# A two-helix minibinder against sigma-70 region 4

The surface covered by this binder belongs to region 4 of sigma-70 from Sphingopyxis. It is largely helical, with aliphatic and aromatic side chains interspersed among charged ones. An 84-residue minibinder lay against it, making contact through two helices.

Target sequence: MRRRDLSKVSDEDAERRMRIALSKMSARQGDILFAIRFDKTPFDELAARHGITVEEVTEDFARALGIWSRCLHARLPWLVWPWL

Starting binder sequence: SEEEKEEIEEEIEKAREKVEEKFDKVMSMLDKVIKAFKKIAENGEDDEEERKELEKLLKELQKRAEEYFDAQDELFALLRKLAQ

Structure prediction before any mutation:
């Protein structure tokens, strides 16, 4: 009955939070974030891949990173996150 | 054991502070990269020194993003360990 409650933190995992973050991004933003996150893909390669400028890749990454950080760190019961 | 959980919780707080520090460094570099793009657009010139500076900033941005993601992975590994 103490809901705050270590069980909520223990039931959540990175995969679920990642799925929520992806659902809030465009497909292009999601590809850019994951390519940088998991494949270390250079920005100019992503620009070529998507037919956009490196500036547009940077802007997409910035927005995607904000969504990613917010979703992955949201509502951790013993942590206070400055942008939440 | 209770003692082990207390130790993991202390490590989680340190990992959270590290994630916050690395995130701030990523956002600071994003600002610098975006300003560099605006400077090139305002000049309207293909200045080699400005392009080289931009390339340097983009490499540093990607390095800082990798450090943030590594810190984030560490935090979630600790959270999963606590959840056991």
């Amino acid at each position: 009955m103490r809901r705050r409650d270590l069980s909520k933190v223990s039931d959540e995992d990175a995969e679920r939070r990642m799925r929520i973050a992806l659902s809030k991004m465009s497909a292009r933003q999601g590809d850019i974030l994951f390519a940088i996150r998991f494949d270390k893909t250079p920005f100019d390669e992503l620009a070529a891949r998507h037919g956009i400028t490196v500036e547009e890749v940077t802007e997409d990454f910035a927005r995607a990173l904000g969504i990613w950080s917010r979703c992955l760190h949201a509502r951790l019961p013993w942590l206070v996150w400055p942008w939440l | 054991s209770e003692e082990e959980k207390e130790e993991i919780e202390e490590e989680i707080e340190k990992a959270r502070e590290k994630v916050e520090e690395k995130f701030d460094k990523v956002m600071s570099m994003l600002d610098k990269v975006i300003k560099a793009f605006k400077k090139i657009a305002e000049n309207g010139e293909d200045d080699e020194e400005e392009r080289k500076e931009l390339e340097k900033l983009l490499k540093e941005l990607q390095k800082r993003a990798e450090e943030y993601f590594d810190a984030q992975d560490e935090l979630f590994a600790l959270l999963r360990k606590l959840a056991q």

All structures and binding effects described here were computed, and however believable, they have not been measured. Each design was made from the best one so far, the incumbent, and compared with it. Changes always refer to the binder, and because they came in pairs, an outcome belongs to the pair.

## 1. Q72F+L79V

Q72F+L79V, both in the second helix, was predicted to be harmless but no advance, so the starting design remained the incumbent. Gln72 had hydrogen-bonded to the target's Trp68 and His73. Phenylalanine gave up those bonds but lay against both rings and the target's Leu72, perhaps a fair exchange. The shorter Val79 lost the contacts that leucine had made with the target's Val9 and Leu76.

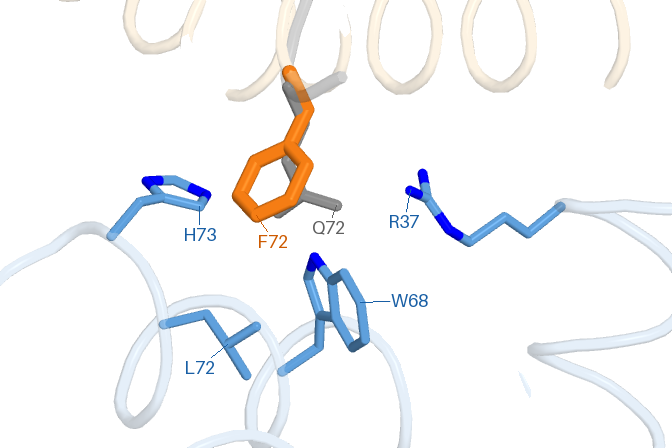
Q72F beside the target's Arg37, Trp68, Leu72 and His73, with the old side chain gray, the new one orange and target residues blue. Throughout, dashed lines are the polar contacts of just the one model drawn; a bond that most other predictions lack is treated as absent in the text.

## 2. F23S+F69W

Changing one phenylalanine in each helix, F23S+F69W, was predicted to be very harmful. Phe23 had rested on the target's Leu65, Ser69 and Trp83, and Phe69 on its Arg37, Phe61, Leu65 and Trp68. The variant had no reliable binding pose. Serine would leave nonpolar surface uncovered, while tryptophan may have been too bulky for the space.

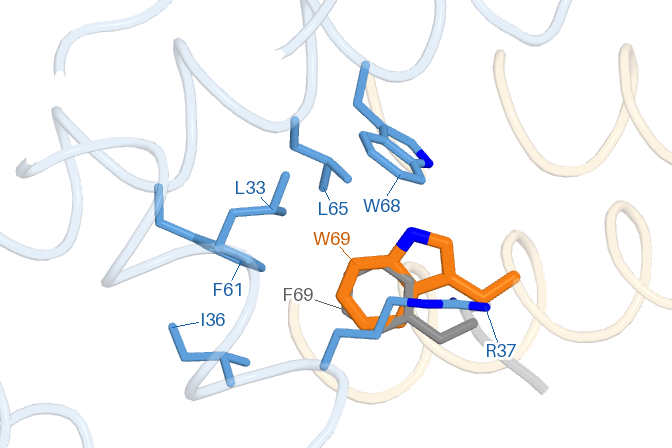
F69W among the target's Leu33, Ile36, Arg37, Phe61, Leu65 and Trp68.

## 3. L58Y+L61F

Two aromatic rings in the second helix, L58Y+L61F, were predicted to be harmful. Position 58 left the target's Val54 for Phe43, while position 61 kept Phe43 and also reached the target's Phe61. The binder shifted, however. Its Gln62 lost a hydrogen bond to the backbone of the target's Thr41, and its Ala65 parted from the target's Phe61. The larger rings may have pushed their neighbours off the surface.

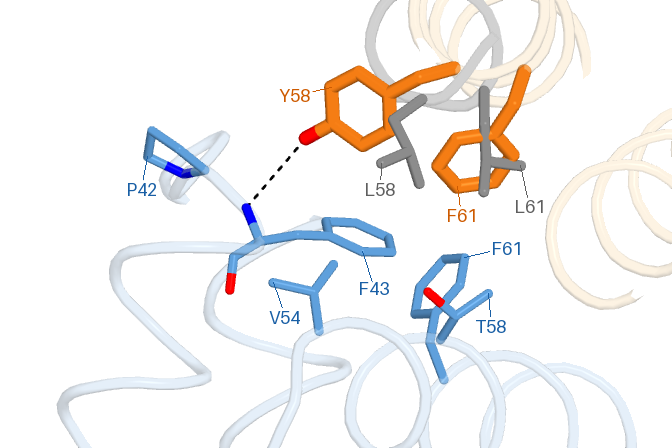
L58Y+L61F near the target's Phe43, Val54, Thr58 and Phe61.

## 4. R16Y+Q72E

R16Y+Q72E was predicted to be very helpful, and this design became the incumbent. Glu72 kept glutamine's hydrogen bonds to the target's Trp68 and His73 and added a salt bridge to Arg37. Glutamate has nearly the same shape as glutamine, so it could supply a complementary charge without adding bulk.

In the first helix, Arg16 had touched the target's Leu79 and Trp81 and hydrogen-bonded to the Val80 backbone. In a shifted pose, Tyr16 lay against the target's Leu6, His73 and Arg75. The binder's Glu13 and Glu20 now formed salt bridges with Arg75, and its Glu66 with Lys40. Removing a positive charge may have eased the approach to Arg75.

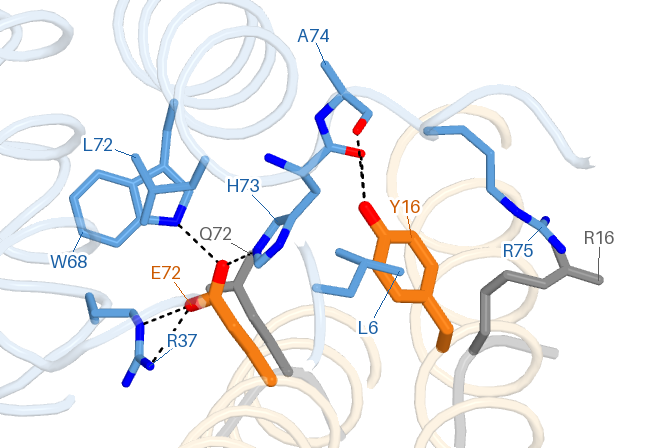
R16Y+Q72E with the target's Leu6, Arg37, Trp68, His73 and Arg75.

## 5. F23N+F69R

The prediction for F23N+F69R was that it would be severely harmful. Phe23 had covered the target's Leu65 and Ser69, and Phe69 its Ile36, Arg37, Phe61 and Leu65. No dependable complex emerged with the replacements. Both put polar groups against largely nonpolar surface, and Arg69 would also bring a like charge toward the target's Arg37.

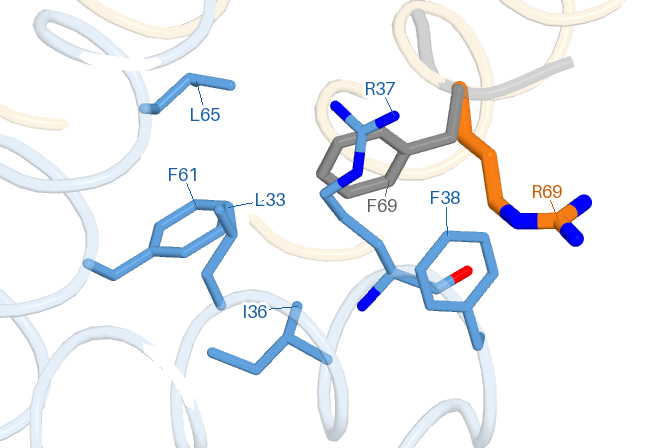
F69R beside the target's Leu33, Ile36, Arg37, Phe61 and Leu65.

## 6. L61R+F69V

L61R+F69V, both in the second helix, was predicted to be strongly harmful. Arg61 preserved leucine's contact with the target's Phe43 and added a hydrogen bond to Thr58. Val69, though, reached only the target's Arg37, leaving Ile36, Phe61 and Leu65 behind. Nonpolar character alone was probably insufficient here without the reach of the phenyl ring.

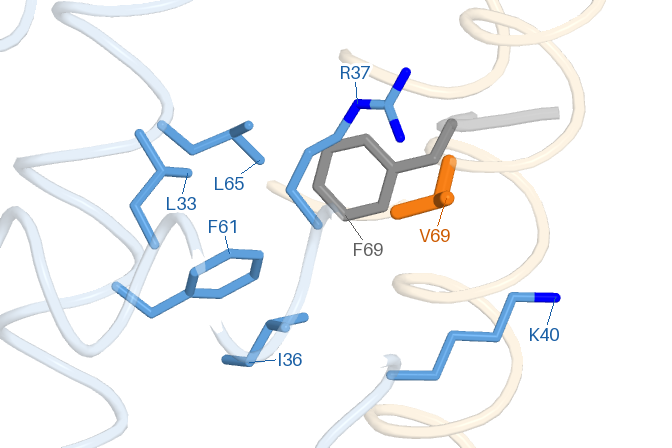
F69V facing the target's Ile36, Arg37, Phe61 and Leu65.

## 7. E13I+E72K

Replacing two glutamates through E13I+E72K was predicted to be very harmful, and the binder could no longer be placed with confidence. Isoleucine could not reproduce the salt bridge from Glu13 to the target's Arg75. Lysine reversed the charge that had paired with the target's Arg37, plausibly turning attraction into repulsion.

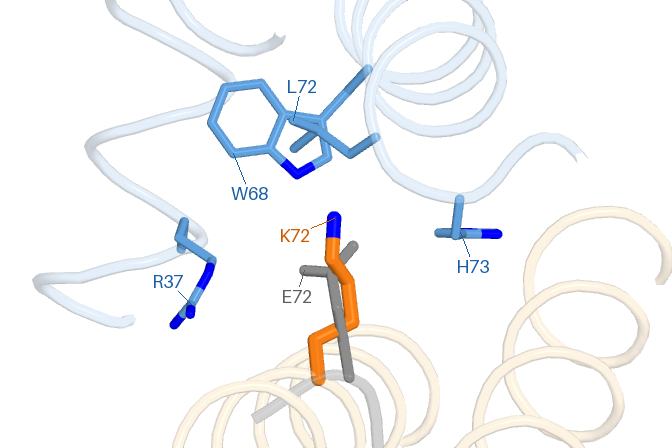
E72K near the target's Arg37, Trp68, Leu72 and His73.

## 8. A65E+R80E

A65E+R80E, adding two acids to the second helix, was predicted to be highly harmful and left the pose uncertain. Ala65 had sat against the target's Phe61, where a longer, charged side chain would probably be crowded and cut off from water. Arg80 had touched the target's Asp11, which a glutamate would be expected to repel.

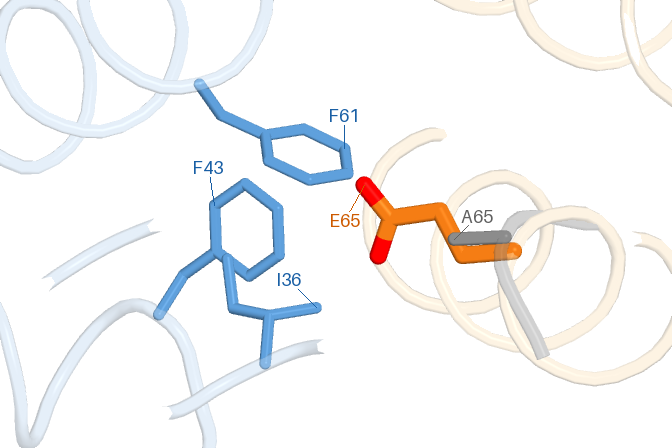
A65E laid onto the incumbent's pose, with the target's Ile36, Phe43 and Phe61.

## 9. E72K+D73V

For the adjacent changes E72K+D73V, the predicted effect was very harmful. Glu72 and Asp73 had both formed salt bridges with the target's Arg37. The variant offered that arginine a positive charge and a nonpolar group instead, which may explain why no convincing binding arrangement was found.

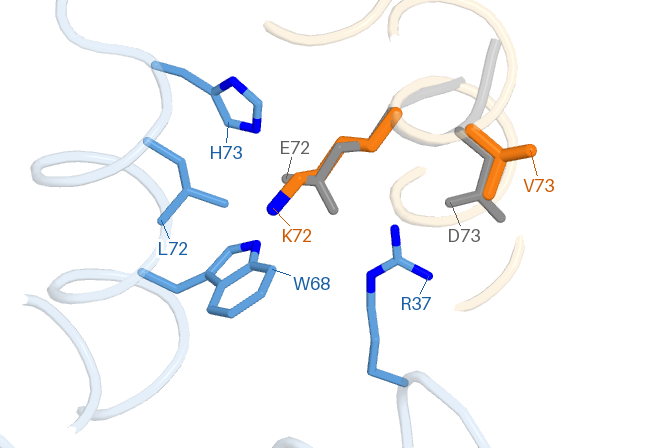
E72K+D73V laid onto the incumbent's pose, beside the target's Arg37, Trp68, Leu72 and His73.

## 10. E9R+F37Y

In the first helix, E9R+F37Y was predicted to be strongly harmful. Glu9 had only grazed the target's Arg3, Arg4 and Ser7, and Arg9 found no lasting partner. Tyr37 met the target's Val54 and Glu55 as phenylalanine had. The pose moved and the salt bridges to the target's Arg75 disappeared. Repulsion from the nearby target arginines is conceivable, but the contacts did not clearly explain so large a loss.

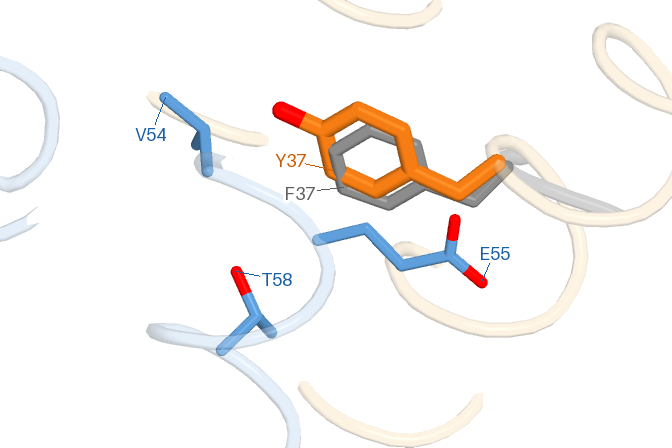
F37Y against the target's Val54, Glu55 and Thr58.

## 11. L30I+F69D

L30I+F69D was predicted to be very harmful. In the first helix, Ile30 retained leucine's contacts with the target's Phe61 and Ala62 and added Thr58. Asp69 gained a salt bridge to the target's Arg37 but gave up Ile36, Phe61 and Leu65, and the binder shifted. A further charge pair apparently could not repay the loss of that nonpolar contact.

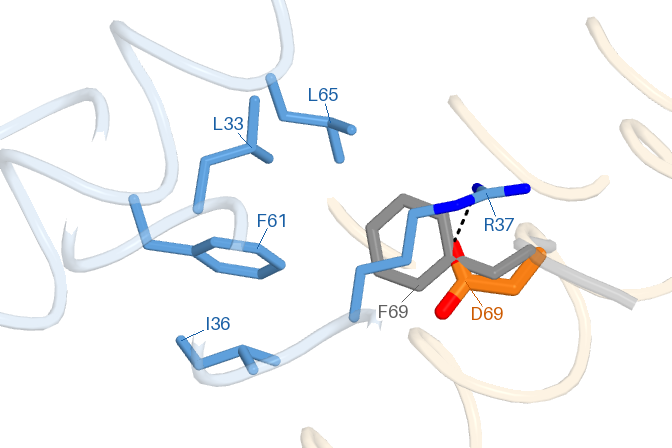
F69D with the target's Leu33, Ile36, Arg37, Phe61 and Leu65.

## 12. F23Q+E72L

A strongly harmful effect was predicted for F23Q+E72L. Gln23 hydrogen-bonded to the target's Ser69 but no longer covered Leu65. The binder's Leu72 touched the target's Trp68 and Leu72, yet could form neither glutamate's hydrogen bonds nor its salt bridge. The pose shifted, and each site seemed to have received the chemistry better suited to the other.

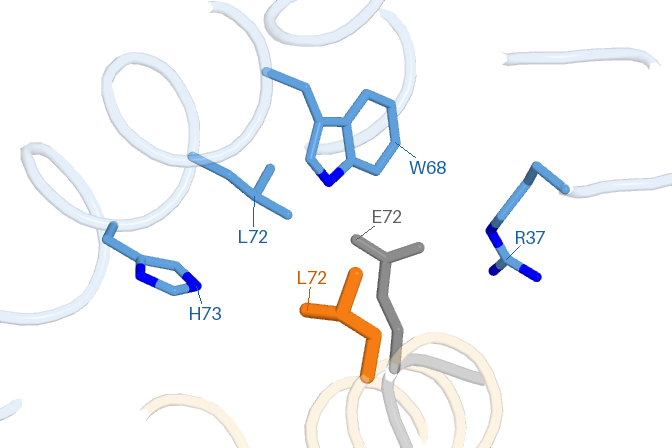
E72L beside the target's Arg37, Trp68, Leu72 and His73.

## 13. L30M+L75V

L30M+L75V was predicted to be harmless, with no clear gain, and the incumbent was kept. The flexible Met30 maintained contact with the target's Phe61 and Ala62 and extended to Thr58. In the second helix, Leu75 had merely brushed the target's His73, so valine had little to lose. The salt bridges to the target's Arg75 vanished without a net penalty, suggesting that they were dispensable.

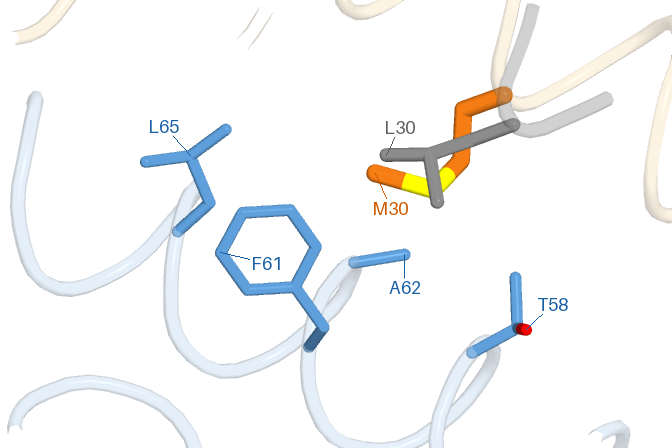
L30M against the target's Thr58, Phe61, Ala62 and Leu65.

## 14. Y16R+E72S

Y16R+E72S, which restored the original residue at position 16, was predicted to be very harmful. Arg16 lost tyrosine's contacts with the target's Leu6 and His73 and, in a shifted pose, sat close to the like-charged Arg75. Ser72 kept a hydrogen bond to the target's His73 but lost Trp68 and Arg37, presumably for lack of length and charge. Either change could have contributed.

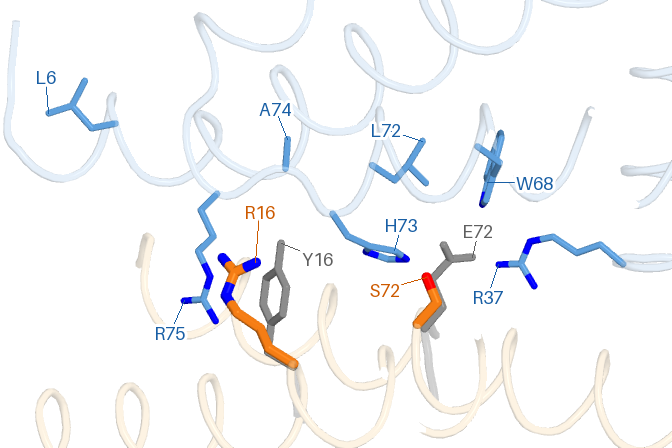
Y16R+E72S with the target's Leu6, Arg37, Trp68, His73 and Arg75.

## 15. F37Y+E72L

Combined as F37Y+E72L, two changes seen earlier were predicted to be severely harmful. Tyr37 again preserved the contacts with the target's Val54 and Glu55. The binder's Leu72 lay against the target's Trp68 and His73 without bonding to them or to Arg37, and the binder moved. The missing polar bonds offered the more visible explanation, although a cost from the tyrosine hydroxyl could not be excluded.

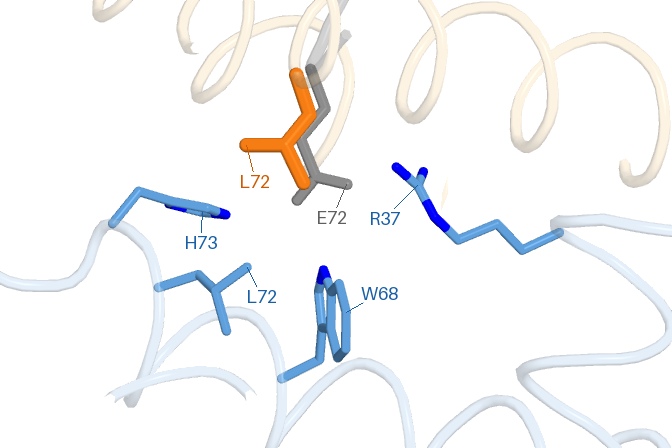
E72L facing the target's Arg37, Trp68, Leu72 and His73.

## 16. E9A+L30V

Two smaller side chains in the first helix, E9A+L30V, were predicted to be helpful, and this design replaced the incumbent. Where Glu9 had scarcely reached the target, Ala9 nestled against its Trp83 and Leu84. Val30 kept the target's Ala62 and traded Phe61 for Thr58.

The pose shifted, bringing the binder's Lys5, Ile12 and Tyr16 against the target's Trp83, Val80 and Leu76, respectively, while the salt bridges to Arg75 were lost. A small, uncharged residue at position 9 may have let the target's nonpolar C-terminal stretch settle against the helix, though the two changes were not tested separately.

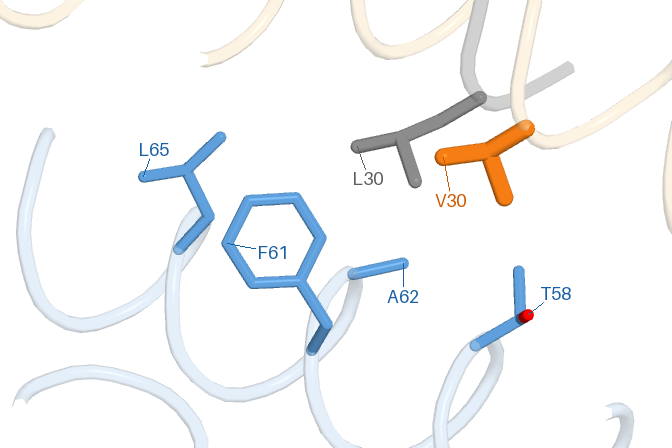
L30V beside the target's Thr58, Phe61, Ala62 and Leu65.

## The final design and the target's preferences

Design 16 was the best overall. It carried E9A+R16Y+L30V+Q72E, had a confidently modelled interface and was predicted to be far better than the start.

Final binder sequence: SEEEKEEIAEEIEKAYEKVEEKFDKVMSMVDKVIKAFKKIAENGEDDEEERKELEKLLKELQKRAEEYFDAEDELFALLRKLAQ

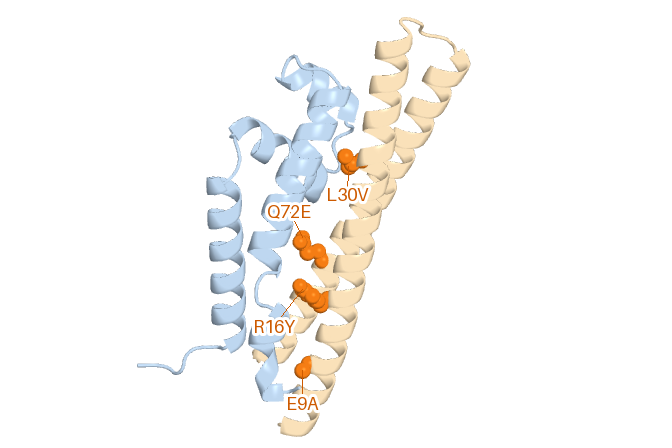
The final complex, with the target pale blue, the binder pale orange and the side chains that differ from the start shown as orange spheres.

The predictions favored a nonpolar core with an acidic patch beside it. The binder's Phe23 and Phe69 both covered the target's Leu65, with Phe69 also reaching Leu33, Ile36, Arg37 and Phe61. Every design that replaced either ring fared much worse. Next to them, the binder's Glu72 and Asp73 paired with the target's Arg37, and Glu72 also hydrogen-bonded to Trp68 and His73. Phenylalanine had been tolerated in place of the original Gln72, but designs exchanging glutamate for lysine, leucine or serine all lost heavily.

Around this centre, the predictions favored tyrosine at binder position 16, alanine at 9 and a modest nonpolar residue such as valine at 30. They also favored retaining Phe37, Leu58, Leu61, the small Ala65, and Arg80 opposite the target's Asp11, while salt bridges to the target's Arg75 appeared optional. With the caution that all the evidence came from paired changes, they argued against extra bulk at binder positions 58 and 61, polar or charged groups in the nonpolar core, and positive charge facing the target's arginines.